Nanobody mutations against probable cold shock protein A

The nanobody covers an aromatic-rich face of the strands of probable cold shock protein A from Mycobacteriales, together with neighboring loops that carry charged side chains.

Target sequence: MAQGTVKWFNAEKGFGFIAPDDGSSDVFVHYSEIQGSGFRTLEENQKVEFEIGEGAKGPQAQNVTAL

Starting nanobody: QVQLQESGGGLVQAGGSLRLSCAASGHLSDDAAMGWFRQAPGKEREFVGAILFIRDYPSYADSVKDRFTISRDNAKNTVYLEMNNLKPEDTAVYYCAAMAEFYGTLYRPEEYDYWGQGTQVTVSS

Predicted complex (target, then binder):
């Protein structure tokens, strides 16, 4: 499990990027990986917990939970 | 159908600067990305950096991120690579690339739909 901060998220396109707390490269996040109910979105500067997994198009954030 | 044309390559001494340009002809949507890859002799093509048109969001390879800057002129449909503090290891053919619709990653060459012919950059010590 990693922690980071949402750099930006575009709700119309359904994706964005998370800046990991350890300073590693920004990680792509798709809305389908956002945990919770209702409309799946993230706020800029939102603190999150996530896993880094391998998607079809390379590394991406998985199981993203707001902190 | 998009065609890419690079310009600005050449010979430069270590510590110097160059600015590469890539002009795109044809239509690229707001979901597109354009970027730069490089290939030295005997090496695999390497990601340098790219700009995602959404938010004009740039990404760079770690080896260049403090020295190279990518910018975009939307009115001219052109992307620039400003290279500063150049080193002999930056010597390569630099390729402009574009993807019609971004999803997932900017750094994998197989995700890019259009490629330029390449321009040589040579950094002498």

All structures and binding effects here are computed predictions, not laboratory measurements. Residues are numbered sequentially along each chain, without an antibody scheme. Each trial mutates the binder and is compared with the best design so far.

1. Problem: Identify the impact of Y107->I + E111->Y on binding strength. Solution: Predicted binding is about the same, so the starting design stays. In CDR3, Y111 still lies against target K57 but lacks glutamate's salt bridge, and I107 loses a glancing touch on target G58 and P59. Binder L52 gains contact with target F15. The salt bridge seems dispensable, or its loss is offset.

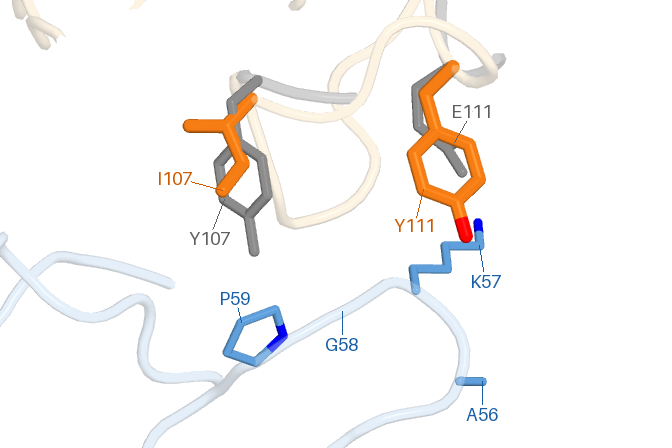
Y107->I + E111->Y near target K57, G58 and P59, with old side chains gray, new ones orange and target residues blue. Dashes in these pictures mark polar contacts in a single prediction; the discussion ignores those that don't recur across predictions.

2. Problem: Does F102->V + T105->D make the nanobody a weaker binder? Solution: Yes, it is predicted to be weaker, and the pair is dropped. Binder F102 rests on target F15, F17 and F28, while T105 only grazes target K57. The variant cannot be placed reliably. Valine may be too small for that aromatic patch, but either mutation could be responsible.

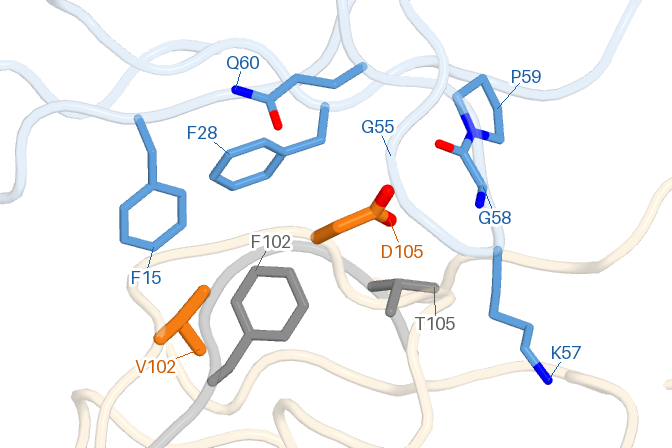
F102->V + T105->D near target F15, F28 and K57.

3. Problem: How does Y57->I + T105->D look for binding? Solution: Poor; predicted binding deteriorates, and neither is kept. No dependable complex emerges. Binder Y57, in CDR2, contacts target K7, W8 and F17 and hydrogen-bonds to D26. Isoleucine lacks both ring and hydroxyl, though D105 may also contribute.

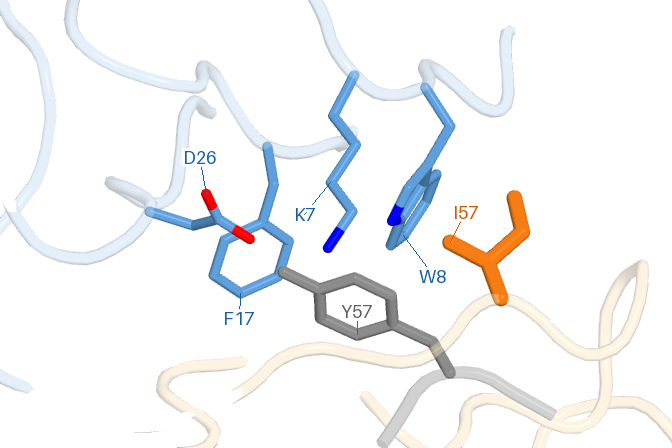
Y57->I beside target K7, W8, F17 and D26.

4. Problem: Estimate whether Y57->M + Y103->L improves, impairs or maintains binding. Solution: It is expected to impair binding and is set aside. Both binder rings disappear, including the one against target F28, H30 and K57. Aliphatic replacements may fit these surfaces less well, but the variant's placement is uncertain.

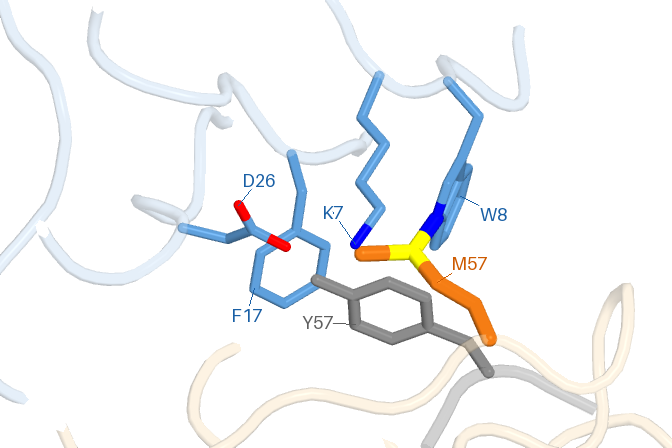
Y57->M with target K7, W8, F17 and D26.

5. Problem: Does G104->Q leave binding unchanged? Solution: No, predicted binding goes up, and Q104 is carried forward. The CDR3 glycine only brushes target F28 and K57. Glutamine settles against target F28, G55 and K57 and hydrogen-bonds to the backbone of A56, K57 and G58. Its amide appears well matched to this loop's exposed backbone.

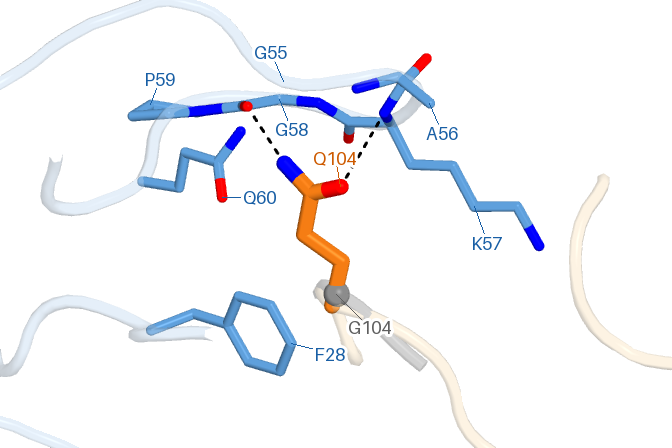
G104->Q beside target F28 and G55 through Q60.

6. Problem: Identify the impact of Y57->T on binding strength. Solution: Computed strength decreases sharply, so Y57 stays. No reliable arrangement is found. Threonine has a hydroxyl but is probably too short to reach target D26 or cover W8 and F17.

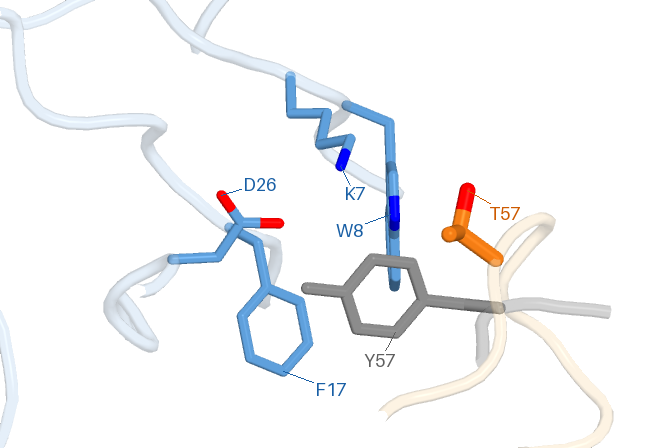
Y57->T laid onto the earlier design's pose, near target W8, F17 and D26.

7. Problem: Does P58->T + E111->N make the nanobody a weaker binder? Solution: No, it is predicted to be stronger, and both are kept. N111 trades the salt bridge with target K57 for a hydrogen bond to its backbone. Binder R108 leaves that backbone for a salt bridge with target E54, Y107 gains target P59, and Y103 loses target H30. Binder position 58 makes no lasting contact either way, though an indirect effect is possible.

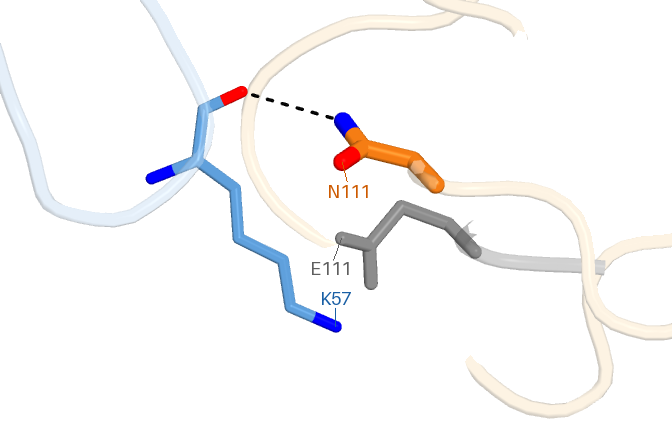
E111->N beside target K57.

8. Problem: How does Q104->D look for binding? Solution: Very poor; modelled binding deteriorates greatly, and Q104 stays. The variant has no trustworthy structure with the target. Shorter and unable to donate hydrogen bonds, aspartate probably cannot reproduce glutamine's hold on the target loop's backbone.

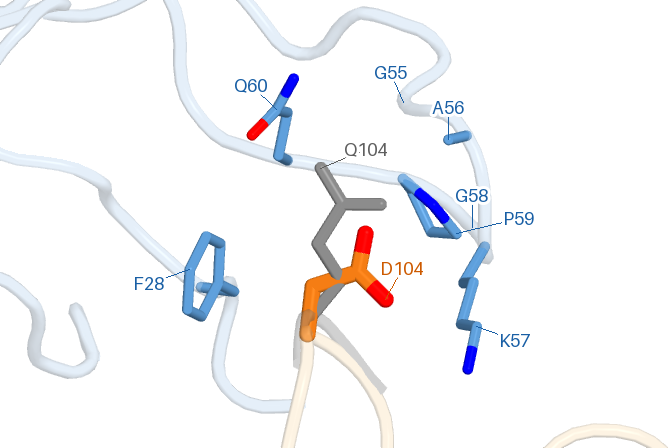
Q104->D near target F28, A56, K57 and G58.

9. Problem: Estimate whether D31->W + Y57->V improves, impairs or maintains binding. Solution: It is expected to impair binding severely and is discarded. The mutations remove the CDR1 charge that pairs with target K13 and the tyrosine that bonds to target D26. With no credible complex, their shares remain unclear.

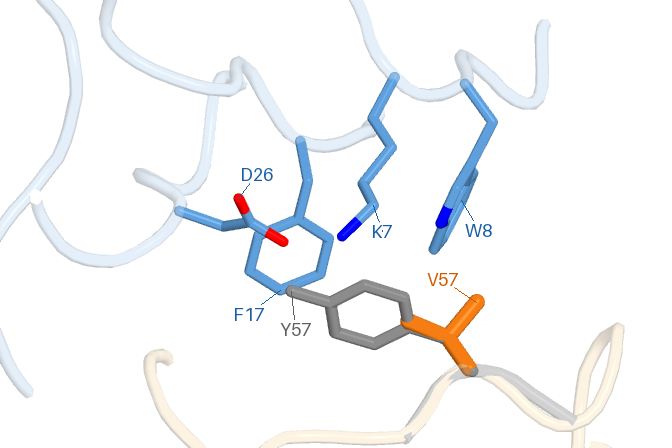
Y57->V overlaid on the earlier design's pose, beside target W8, F17 and D26.

10. Problem: Does Y57->R + T105->A leave binding unchanged? Solution: No, predicted binding goes far down, and neither is kept. The binder's position is unresolved. Arginine could in principle pair with target D26, but may sit badly beside K7 and the aromatic rings. Binder T105 only skims target K57 and G58, and alanine's effect is not isolated.

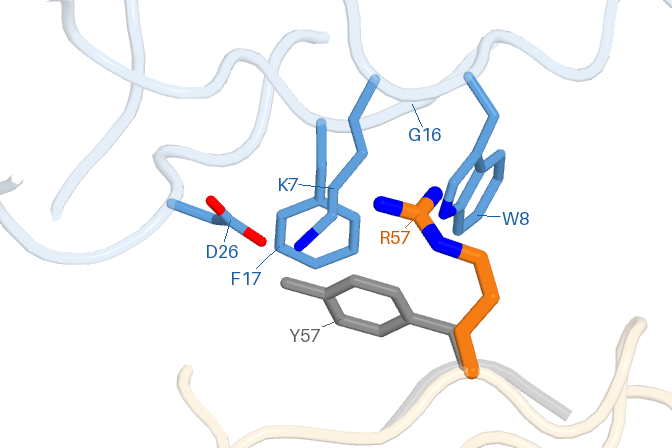
Y57->R placed on the earlier design's pose, near target K7, W8, F17 and D26.

11. Problem: Identify the impact of Y103->H + Y107->M on binding strength. Solution: Predicted strength decreases greatly, so the pair is rejected. H103 contacts target K57 instead of F28, and M107 loses target P59. Binder Q104 also loses its bond to target A56, and N111 its packing against target K57, although D31 gains packing on target K13. CDR3 seems to fit less well overall.

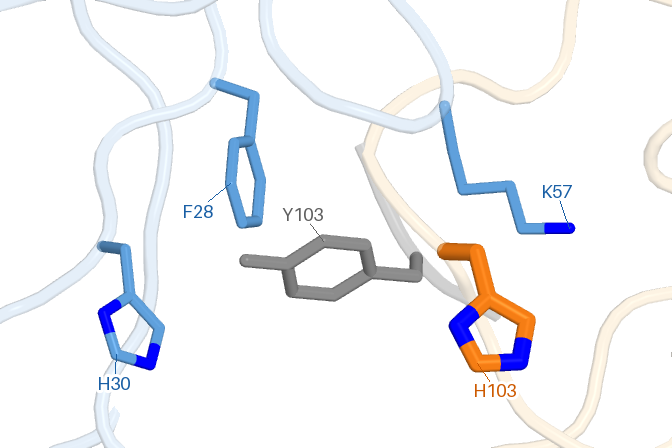
Y103->H among target F28, H30 and K57.

12. Problem: Does Y57->F make the nanobody a weaker binder? Solution: Yes, it is modelled as weaker, and tyrosine stays. Phenylalanine keeps the contacts with target K7, W8, F17 and D26 but loses the hydrogen bond to D26. Since only the hydroxyl differs, that bond probably matters.

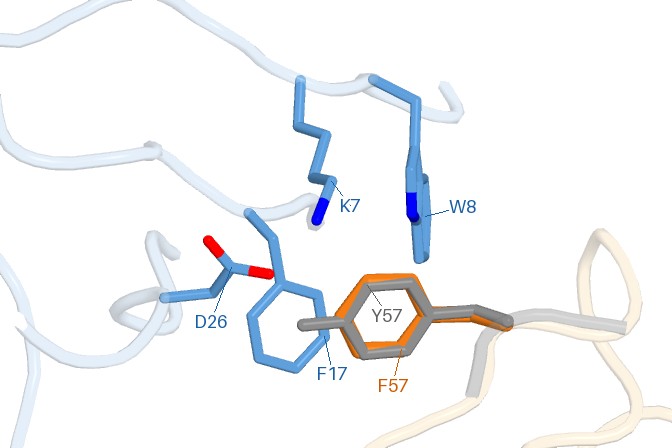
Y57->F beside target K7, W8, F17 and D26.

13. Problem: How does T105->D look for binding? Solution: Very poor; computed binding deteriorates steeply, so T105 stays. Both residues merely graze the target around K57 and G58, but binder Y103 loses target F28. Local contacts hardly explain so large a drop; aspartate may disturb CDR3's shape. It could also have contributed in trials 2 and 3.

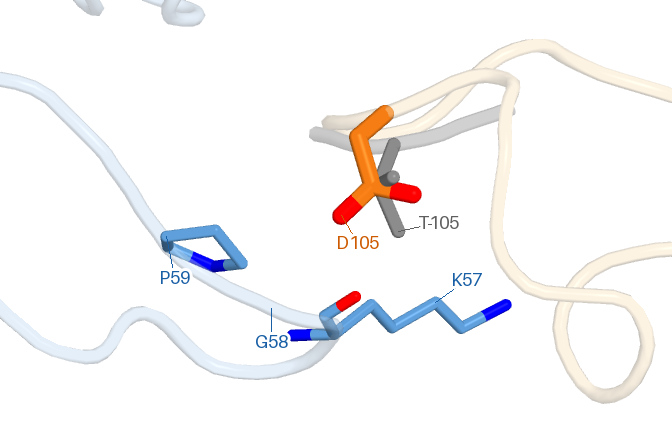
T105->D near target K57, G58 and P59.

14. Problem: Estimate whether R55->N + Y107->G improves, impairs or maintains binding. Solution: It is expected to improve binding, and both are carried forward. N55, in CDR2, keeps contact with target W8 without arginine's salt bridge to E44, and G107 gives up target P59. Binder L52 and I54 lose target F15, and I54 also loses target W8. Binder R108 regains its bond to the target K57 backbone, perhaps helped by glycine's flexibility, but the contacts do not readily explain the gain.

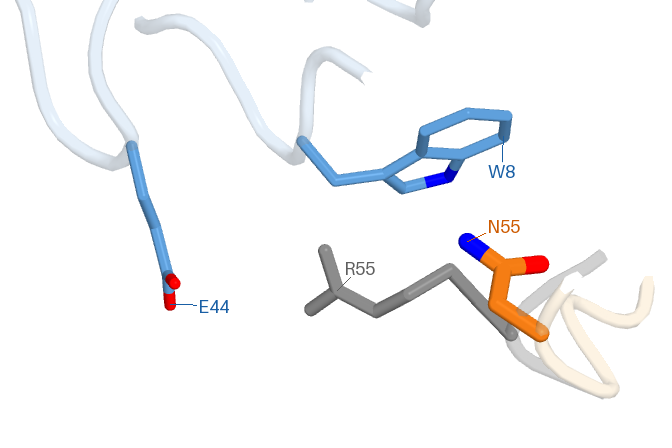
R55->N with target W8 and E44.

15. Problem: Does D31->E + N111->T leave binding unchanged? Solution: No, predicted binding goes down, and the pair is dropped. E31 preserves the salt bridge with target K13, whereas T111 touches target K57 without bonding to its backbone. That loss may outweigh a new hydrogen bond from binder Q104 to target Q60 and closer contact between T105 and target K57.

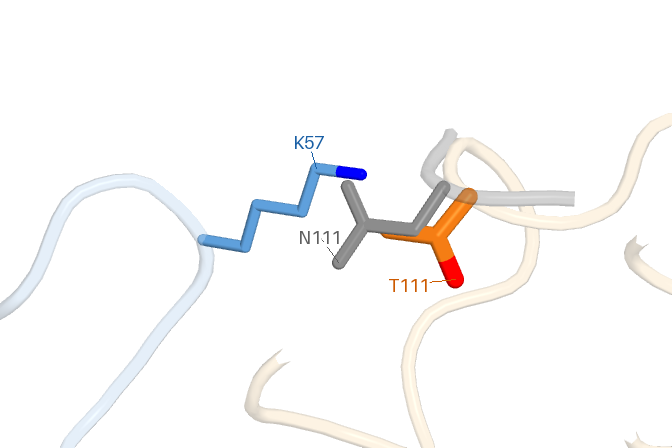
N111->T beside target K57.

16. Problem: Identify the impact of Y57->F + T105->E on binding strength. Solution: Modelled strength decreases sharply, and neither is kept. No convincing complex results. Losing the hydroxyl that bonds to target D26 is already unfavorable alone, and the larger drop suggests that glutamate, like aspartate, suits binder position 105 poorly.

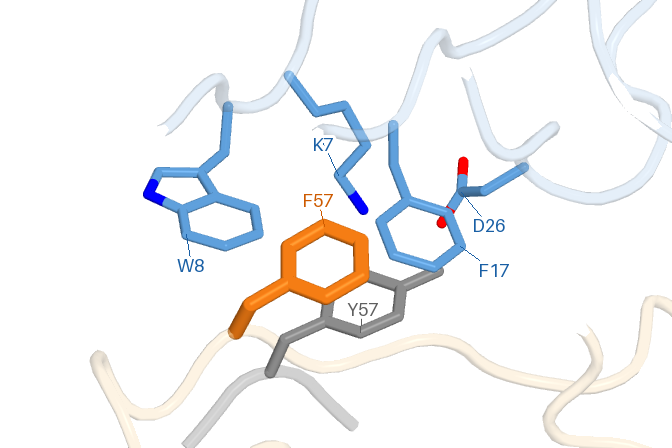
Y57->F near target K7, W8, F17 and D26.

The best design overall carries R55->N + P58->T + G104->Q + Y107->G + E111->N. It is predicted to bind far better than the start, with moderate confidence in its interface.

Final nanobody: QVQLQESGGGLVQAGGSLRLSCAASGHLSDDAAMGWFRQAPGKEREFVGAILFINDYTSYADSVKDRFTISRDNAKNTVYLEMNNLKPEDTAVYYCAAMAEFYQTLGRPENYDYWGQGTQVTVSS

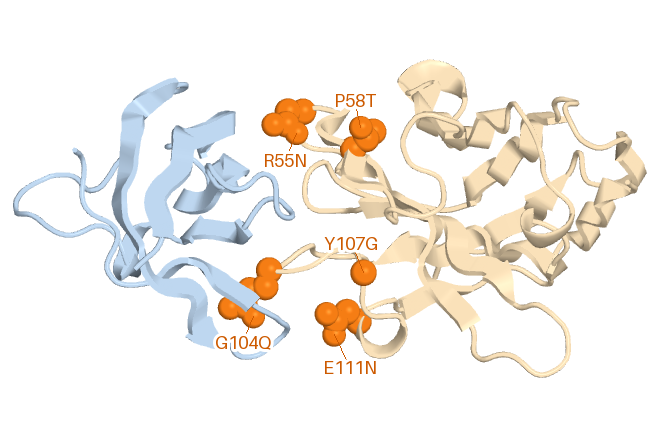
The final complex, with the target pale blue, the binder pale orange and side chains that differ from the start as orange spheres.

The predictions favor aromatic side chains against the target's aromatic face: binder Y57 on target W8 and F17, with its hydroxyl reaching D26; binder F102 on target F15, F17 and F28; and binder Y103 on target F28. The evidence is clearest for Y57, since the other two change only in paired mutations.

Along the target loop around K57, they favor hydrogen bonds to the backbone, from the neutral amide of binder Q104 and, less certainly, from N111 and R108. Binder D31 and R108 supply salt bridges to target K13 and E54, while binder positions 55 and 107 accept smaller residues. The predictions argue against replacing binder Y57, even with phenylalanine, and against aspartate at position 104 or an acidic side chain at 105.